Client: My target is the tRNA threonylcarbamoyladenosine biosynthesis protein TsaE from Candidatus Firestonebacteria: MTILHKTNSQAETVKLGEVLGKTLKSGSIVALIGDLGAGKTYLTKGIVKGLGLKAAVRSPTFVIMNIYPGKMPVFHYDCYRLKDESEMEKLGYEEYFYGSGVTVIEWADRIPGIIPKTAVKVDFKIGKDNKREIRIRTNDKLQRTILRGLSI

The starting design is a 68-residue minibinder: DEEAERLQEIFNMKVDQFILLLERGEYEEAERAFEELKKLVSDEFWRIYERFFERIVRRYIRERRRRR

Modelled complex:
């Protein structure tokens, strides 16, 4: 099942991320797919906030992964500069994906073979007038929880 | 809370500086920047991040060998 949500500002995208973040637990993986400037990092900022973490969130384009510390840390990847999945293997991604934190992956379509089927998948499309169309694909139980949090 | 966010911003900026120094091949300066990063976080957090940083360093060394 797919949630389609439209946002009209960066702040609304952060709020959607906050709602999503509150549903996540240890071992959750969120795969973000969308063009530059579509709101992936703003959604990630919301996720970090929804998990109760205070951090200066920015895309780790050069370092490939940032860690936002906490009891349940967030491992924030940006795969834009990666050549293929073998680079993720050399970076030891399994230690983080399958550890005790939440993983958020920007440009996840660069590493499709590594993204587990259980991942929350989020697709962004840029619309008119700073609007974003954000599609969230996950299991039915999590979808119901997200929709309740959006007060739709 | 605001202090934690400020410290994270400083840490993030110093990480970017470290990576830039690696890309430029300024390894002596990169090594000093790496030691500064360690001082900004707890030992527990550093143990997790240190292993990832070692892998990142190996990646940049491999990329420079290809470029000659």
């Amino acid at each position: 099942m797919t949630i389609l949500h439209k946002t009209n500002s960066q702040a609304e995208t952060v709020k959607l991320g906050e709602v999503l973040g509150k549903t996540l637990k240890s071992g959750s993986i969120v795969a973000l797919i969308g063009d530059l400037g579509a709101g992936k990092t703003y959604l990630t900022k919301g996720i970090v906030k929804g998990l109760g973490l205070k951090a200066a969130v920015r895309s780790p384009t050069f370092v490939i992964m940032n860690i936002y510390p906490g009891k349940m840390p967030v491992f924030h990847y940006d795969c834009y500069r990666l050549k293929d999945e073998s680079e993720m293997e050399k970076l030891g991604y399994e230690e983080y994906f399958y550890g005790s934190g939440v993983t958020v992956i920007e440009w996840a379509d660069r590493i499709p073979g590594i993204i587990p089927k259980t991942a929350v998948k989020v697709d962004f499309k840029i619309g008119k007038d700073n609007k974003r169309e954000i599609r969230i694909r996950t299991n039915d139980k999590l979808q119901r929880t997200i929709l309740r949090g959006l007060s739709i | 809370d605001e202090e934690a966010e400020r410290l994270q911003e400083i840490f993030n900026m110093k990480v970017d500086q470290f990576i830039l120094l690696l890309e430029r091949g300024e390894y002596e300066e990169a090594e000093r920047a790496f030691e500064e990063l360690k001082k900004l976080v707890s030992d527990e957090f550093w143990r997790i991040y240190e292993r990832f940083f070692e892998r990142i360093v190996r990646r940049y060394i491999r990329e420079r060998r290809r470029r000659r």

How does it sit?

Consultant: All the structures and outcomes here are model predictions, untested by experiment. The binder's first helix runs along target loop residues from Ala55 to Val63 and reaches Arg81. Its third helix covers the target's Met65, Ile67, Leu91 and Tyr96, with salt bridges to Glu87 and Glu95 alongside.

Client: Binder Arg66 lies near the target's like-charged Lys83. Does Arg66His reduce affinity?

Consultant: No, predicted affinity seems steady. Histidine makes no lasting contact, and the repulsion it removes probably costs little. The starting design remains our baseline.

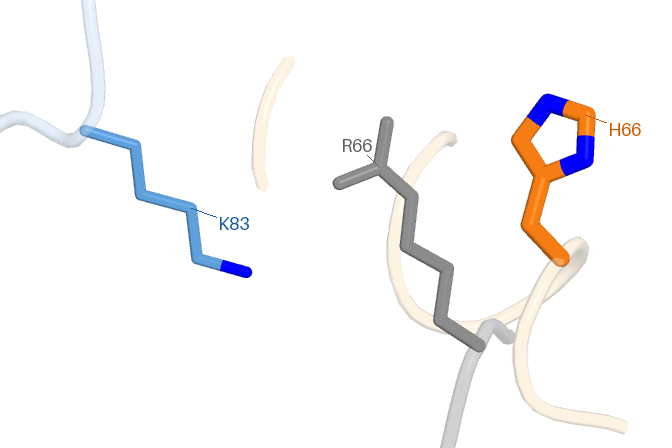
Arg66His near target Lys83, with the old side chain gray, the new one orange and target residues blue. Only one of the repeated predictions is pictured each time, with dashes for its possible hydrogen bonds; the discussion ignores those that don't recur across predictions.

Client: Binder Gln8 rests on target Ala56. Would you expect Gln8Trp to help engagement?

Consultant: No, modelled engagement seems unaffected, so Gln8 stays. Tryptophan spreads over the target's Ala55, Ile67, Tyr68 and Pro69, so there is apparently room for bulk but no reward for it.

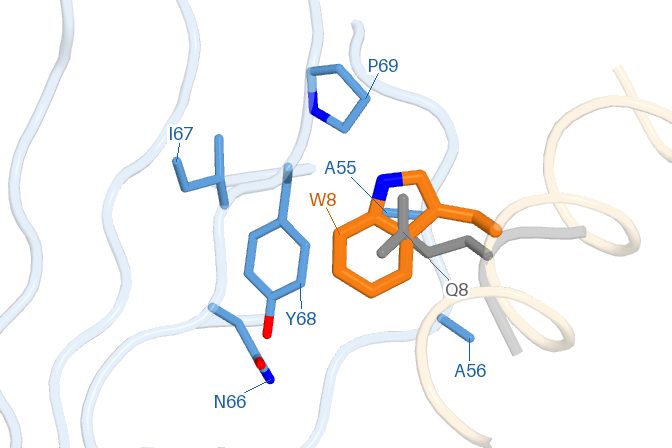
Gln8Trp with target Ala55, Ala56 and Asn66 through Pro69.

Client: Binder Phe52 nestles against target Val63, Met65, Leu91 and Tyr96. Tell me whether Phe52Val improves affinity.

Consultant: No, predicted affinity drops sharply, and we keep Phe52. The binder can no longer be placed reliably. Valine is presumably too short to fill the hydrophobic patch that the ring covers.

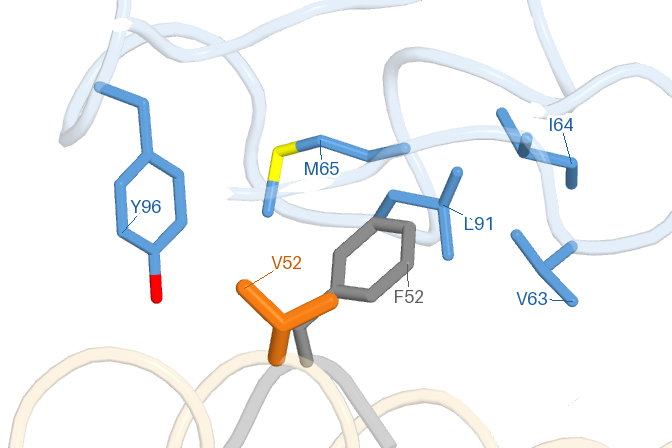
Phe52Val with target Val63, Ile64, Met65, Leu91 and Tyr96.

Client: Binder Asp1 forms a salt bridge with target Lys54, and Ile19 touches target Phe62 and Val63. Does Asp1Glu+Ile19Val reduce affinity?

Consultant: No, computed affinity is about the same, and the baseline stands. Glu1 only grazes Lys54, while Val19 retains both hydrophobic partners. Either mutation could be masking an effect of the other.

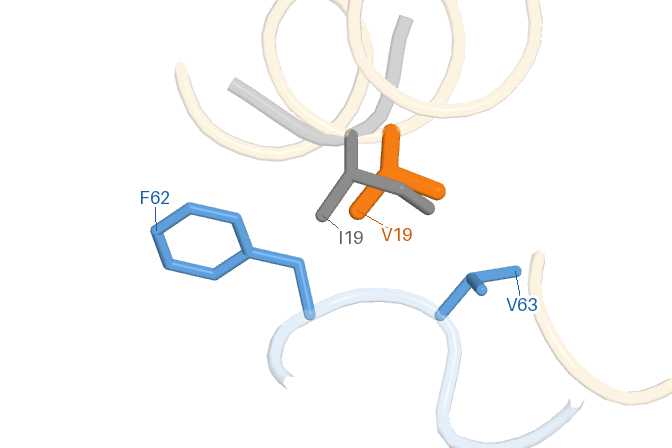
Ile19Val with target Phe62 and Val63.

Client: Would you expect Gln8Glu, at the binder glutamine resting on target Ala56, to help engagement?

Consultant: No, it is predicted to hinder engagement, so we leave it out. The binder's placement becomes uncertain. Since tryptophan is tolerated here, the likely trouble is negative charge beside a largely uncharged surface.

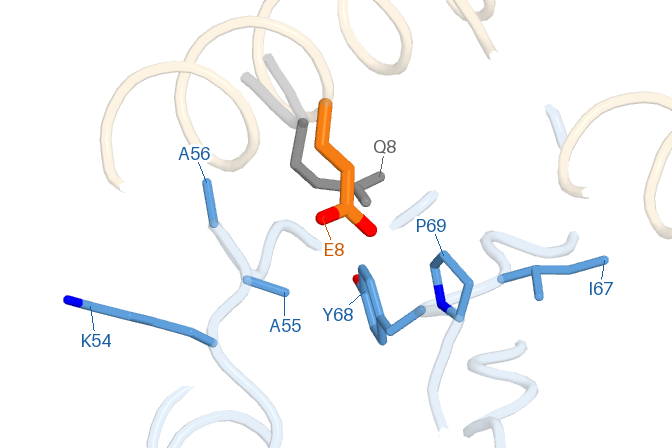
Gln8Glu with target Lys54 through Ala56 and Ile67 through Pro69.

Client: Binder Glu23 has a salt bridge to target Arg81. Does Glu23Phe improve affinity?

Consultant: No, predicted affinity is steady, and Glu23 stays. Phenylalanine finds no stable partner. The bridge may be worth little, as exposed ones often are, or shifts elsewhere may compensate, such as binder Gln8 hydrogen bonding to the backbone of target Ile67.

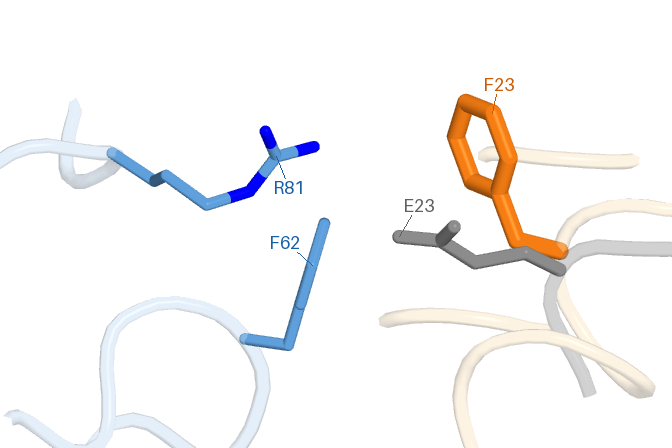
Glu23Phe with target Phe62 and Arg81.

Client: Arg68, the binder's terminal residue, has no stable contact with the target. Does Arg68Gln reduce affinity?

Consultant: No, predicted affinity increases, and this variant becomes the baseline. Gln68 makes no lasting contact either, but binder Phe52 now meets target Ile64, and binder Phe53 and Ile56 meet target Val63. Less positive charge on the arginine-rich tail may help the helix settle, though any such effect is indirect.

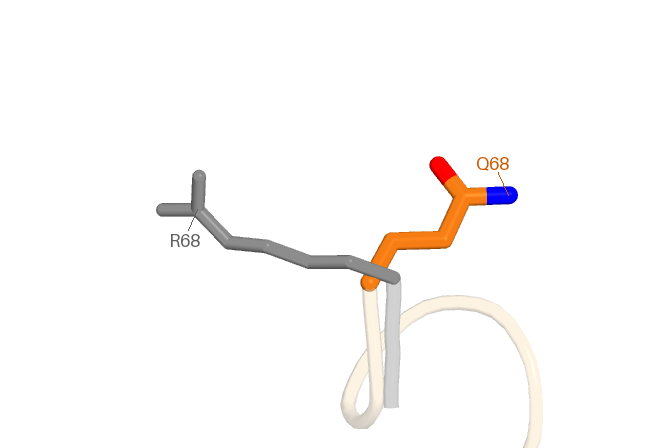
Arg68Gln, with no target residue close enough to be drawn.

Client: Binder Asn12 hydrogen bonds to the backbone of target Ala56, and Arg59 pairs with target Glu87. Would you expect Asn12Glu+Arg59Phe to help engagement?

Consultant: No, it should hinder engagement severely, according to the prediction, so neither mutation is kept. Glu12 only brushes the target's Ala56, Arg58, Asn66 and Tyr68, while Phe59 lies against its Leu82, Glu87 and Leu91. The new packing apparently cannot replace a hydrogen bond and a salt bridge, but this variant cannot apportion the blame.

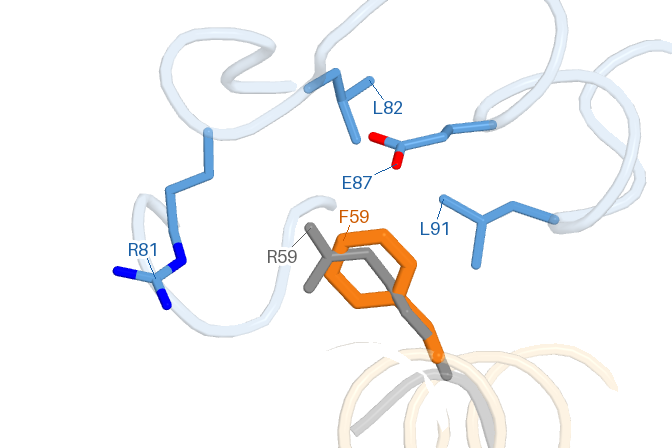
Arg59Phe with target Arg81, Leu82, Glu87 and Leu91.

Client: Binder Phe52 now contacts target Ile64, Met65, Leu91 and Tyr96. Tell me whether Phe52Tyr improves affinity.

Consultant: No, modelled affinity drops, so phenylalanine stays. Tyrosine hydrogen bonds to the backbone of target Val63 and Met65 and keeps most of the packing, but loses Ile64. Burying a hydroxyl may cost more than those bonds repay. Together with the valine result, this suggests a need for both size and nonpolar character.

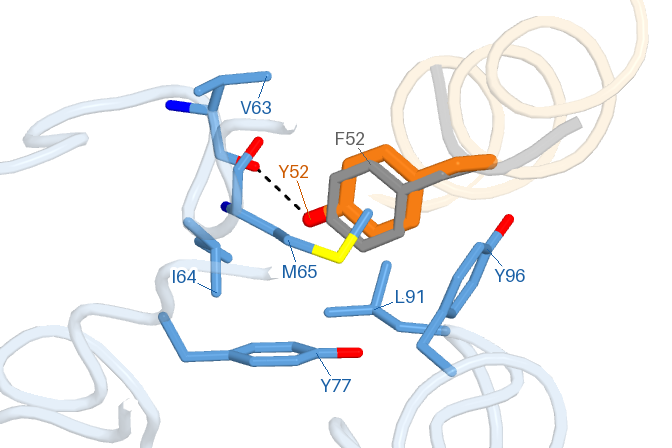
Phe52Tyr with target Val63 through Met65, Tyr77, Leu91 and Tyr96.

Client: Binder Glu63 sits close to another acid, target Glu87. Does Glu63His reduce affinity?

Consultant: Yes, predicted affinity decreases, and we retain Glu63. Histidine has no steady partner, and binder Phe53 loses touch with target Val63. Removing a repulsion would ordinarily help, so the contacts offer no clear explanation.

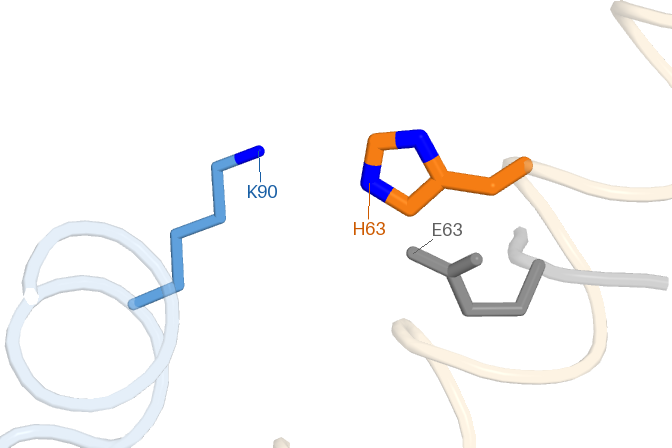
Glu63His with target Lys90, the old binder laid onto the new pose.

Client: Binder Asn12 bonds to the backbone of target Ala56, and Arg62 lies near the like-charged target Lys90. Would you expect Asn12Gln+Arg62Glu to help engagement?

Consultant: Yes, it is expected to help, and both mutations join the baseline. Gln12 preserves the backbone bond and also leans on target Arg58 and Asn66. Glu62 has no lasting contact, but the repulsion with Lys90 is gone. The longer amide, the charge reversal or both could be responsible.

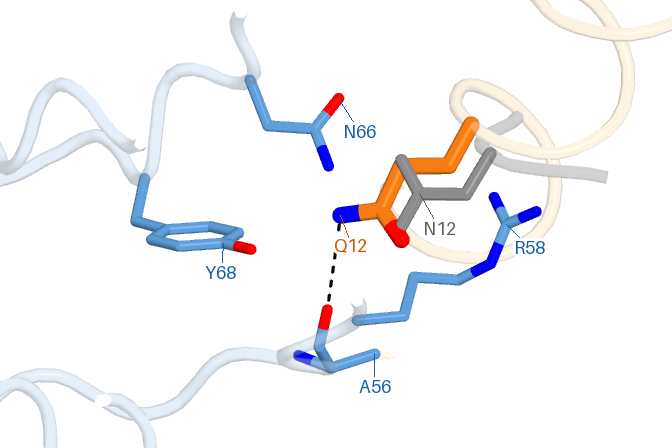
Asn12Gln with target Ala56, Arg58, Asn66 and Tyr68.

Client: Binder Met13 only grazes target Arg58. Does Met13Asp improve affinity?

Consultant: Yes, predicted affinity improves, so Asp13 is carried forward. It forms a salt bridge with Arg58, which binder Asp16 also engages. Nearby, the backbone of binder Gln12 gains a hydrogen bond to Arg58, and binder Glu5 gains one to the backbone of target Ala55. A second acid probably holds the arginine in place and steadies this stretch.

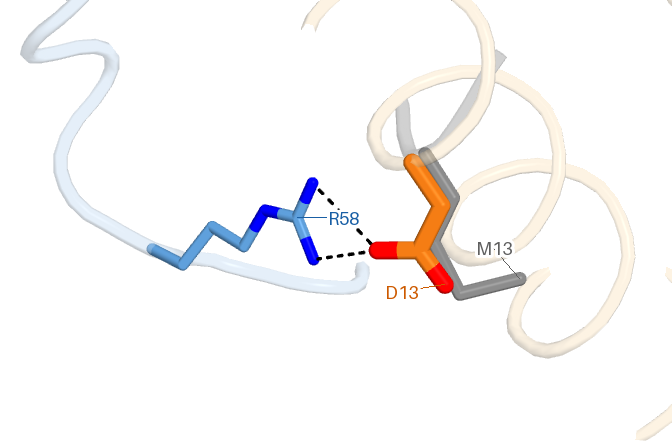
Met13Asp with target Arg58.

Client: Binder Ile56 fits against target Val63, Ile64 and Leu91. Does Ile56Leu reduce affinity?

Consultant: Yes, computed affinity decreases, and Ile56 stays. Leucine keeps Val63 and Leu91 but misses Ile64, and binder Tyr49 loses its bond to the backbone of target Met65. The two side chains are the same size, so the position of the branch probably matters.

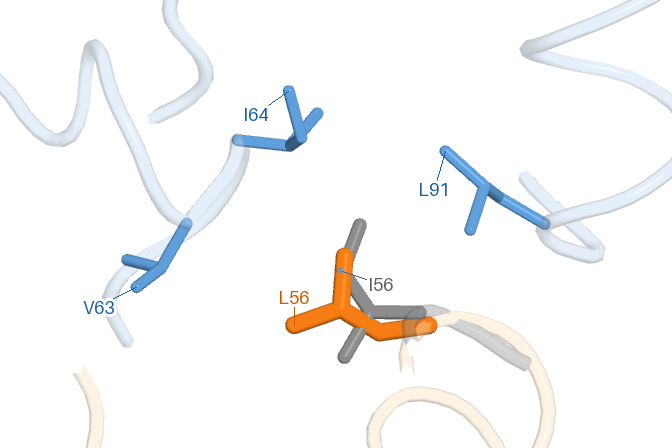
Ile56Leu with target Val63, Ile64 and Leu91.

Client: Binder Gln12 hydrogen bonds to the backbone of target Ala56, and both bonds to and rests on target Arg58. Would you expect Gln12Glu to help engagement?

Consultant: No, it is predicted to hinder engagement greatly, so we keep glutamine. Glu12 gains a salt bridge with Arg58 and touches target Asn66, but the Ala56 bond disappears. An amide can donate a hydrogen bond to a backbone carbonyl, whereas a carboxylate cannot. That would fit the poor result of the Asn12Glu-containing variant too.

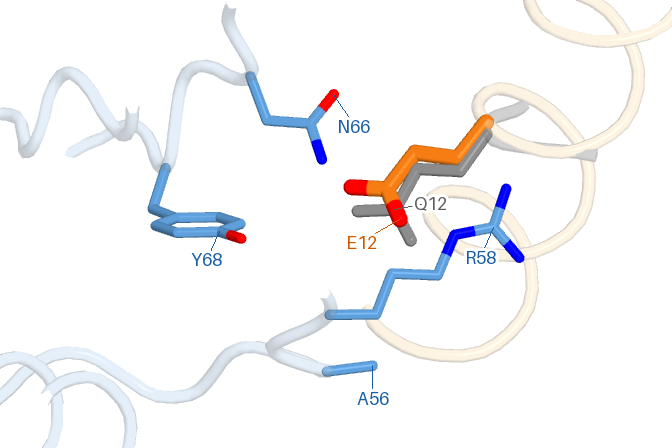
Gln12Glu with target Ala56, Arg58, Asn66 and Tyr68.

Client: Binder Ile19 now rests on target Phe62. Tell me whether Ile19Val alone improves affinity.

Consultant: No, predicted affinity drops, and the baseline is unchanged. Valine touches target Phe62 and Val63, but binder Ile56 loses Val63 and binder Glu5 loses its bond to target Ala55. The smaller side chain may shift how the helices sit. The earlier variant pairing it with Asp1Glu was neutral, so its cost seems to depend on context.

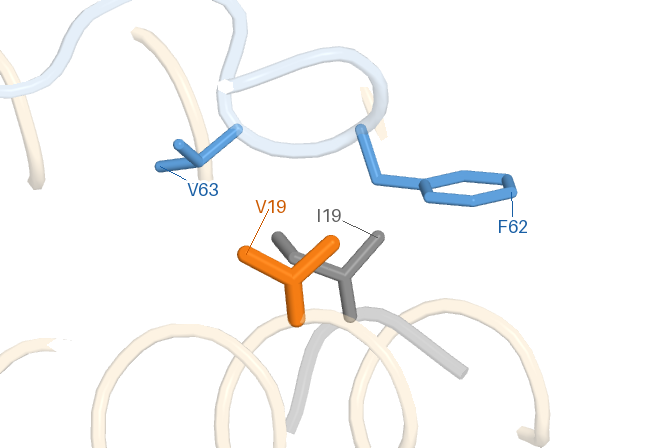
Ile19Val with target Phe62 and Val63.

Client: With binder Gln12 bonded to target Ala56 and Arg58, and Ile19 on target Phe62, does Gln12Glu+Ile19Val reduce affinity?

Consultant: Yes, modelled affinity falls steeply, and neither is adopted. Glu12 again trades the Ala56 bond for a salt bridge with Arg58, while Val19 touches Phe62 and Val63. Each mutation is unfavorable alone on this baseline, and neither appears to rescue the other.

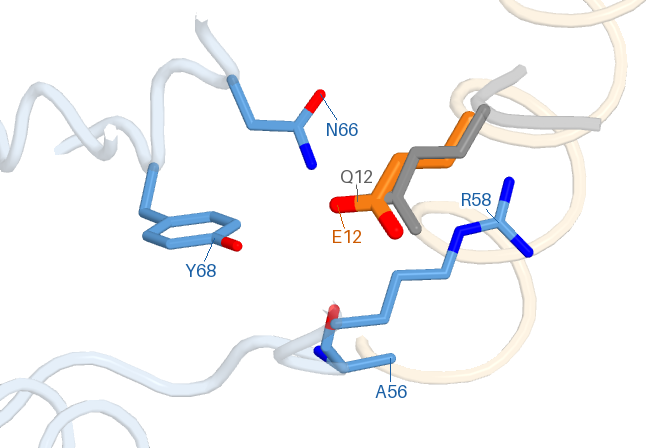
Gln12Glu in the double variant, with target Ala56, Arg58, Asn66 and Tyr68.

Client: Which design is best overall?

Consultant: The one carrying Asn12Gln+Met13Asp+Arg62Glu+Arg68Gln. It is predicted to bind far better than the start, with a confidently modelled interface: DEEAERLQEIFQDKVDQFILLLERGEYEEAERAFEELKKLVSDEFWRIYERFFERIVRRYIEERRRRQ

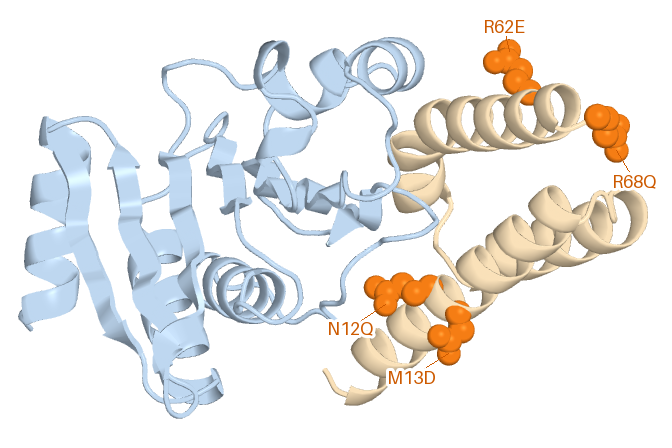
The whole final complex, with the target pale blue, the binder pale orange and side chains that differ from the start as orange spheres.

Client: So what does this target want from a binder?

Consultant: The predictions favor a close nonpolar fit around target Val63, Ile64, Met65, Leu91 and Tyr96, supplied by phenylalanine at binder position 52 and isoleucine at 56, with isoleucine at 19 against target Phe62. Binder Phe45 and Tyr49 extend the contact toward target Ile67, and Arg51, Arg55 and Arg59 pair with target Glu95 and Glu87, though none of these is varied alone.

Along the target's loop, the predictions favor an amide at binder position 12 for the Ala56 backbone, and acids at 13 and 16 for Arg58. Less positive charge toward the binder's tail may help, although changing Arg66 makes no difference. They argue against glutamate at 8 or 12, valine or tyrosine at 52, leucine at 56, histidine at 63 and, in the improved design, valine at 19. A new salt bridge is no guarantee of a predicted gain, especially when it displaces a hydrogen bond to the target's backbone.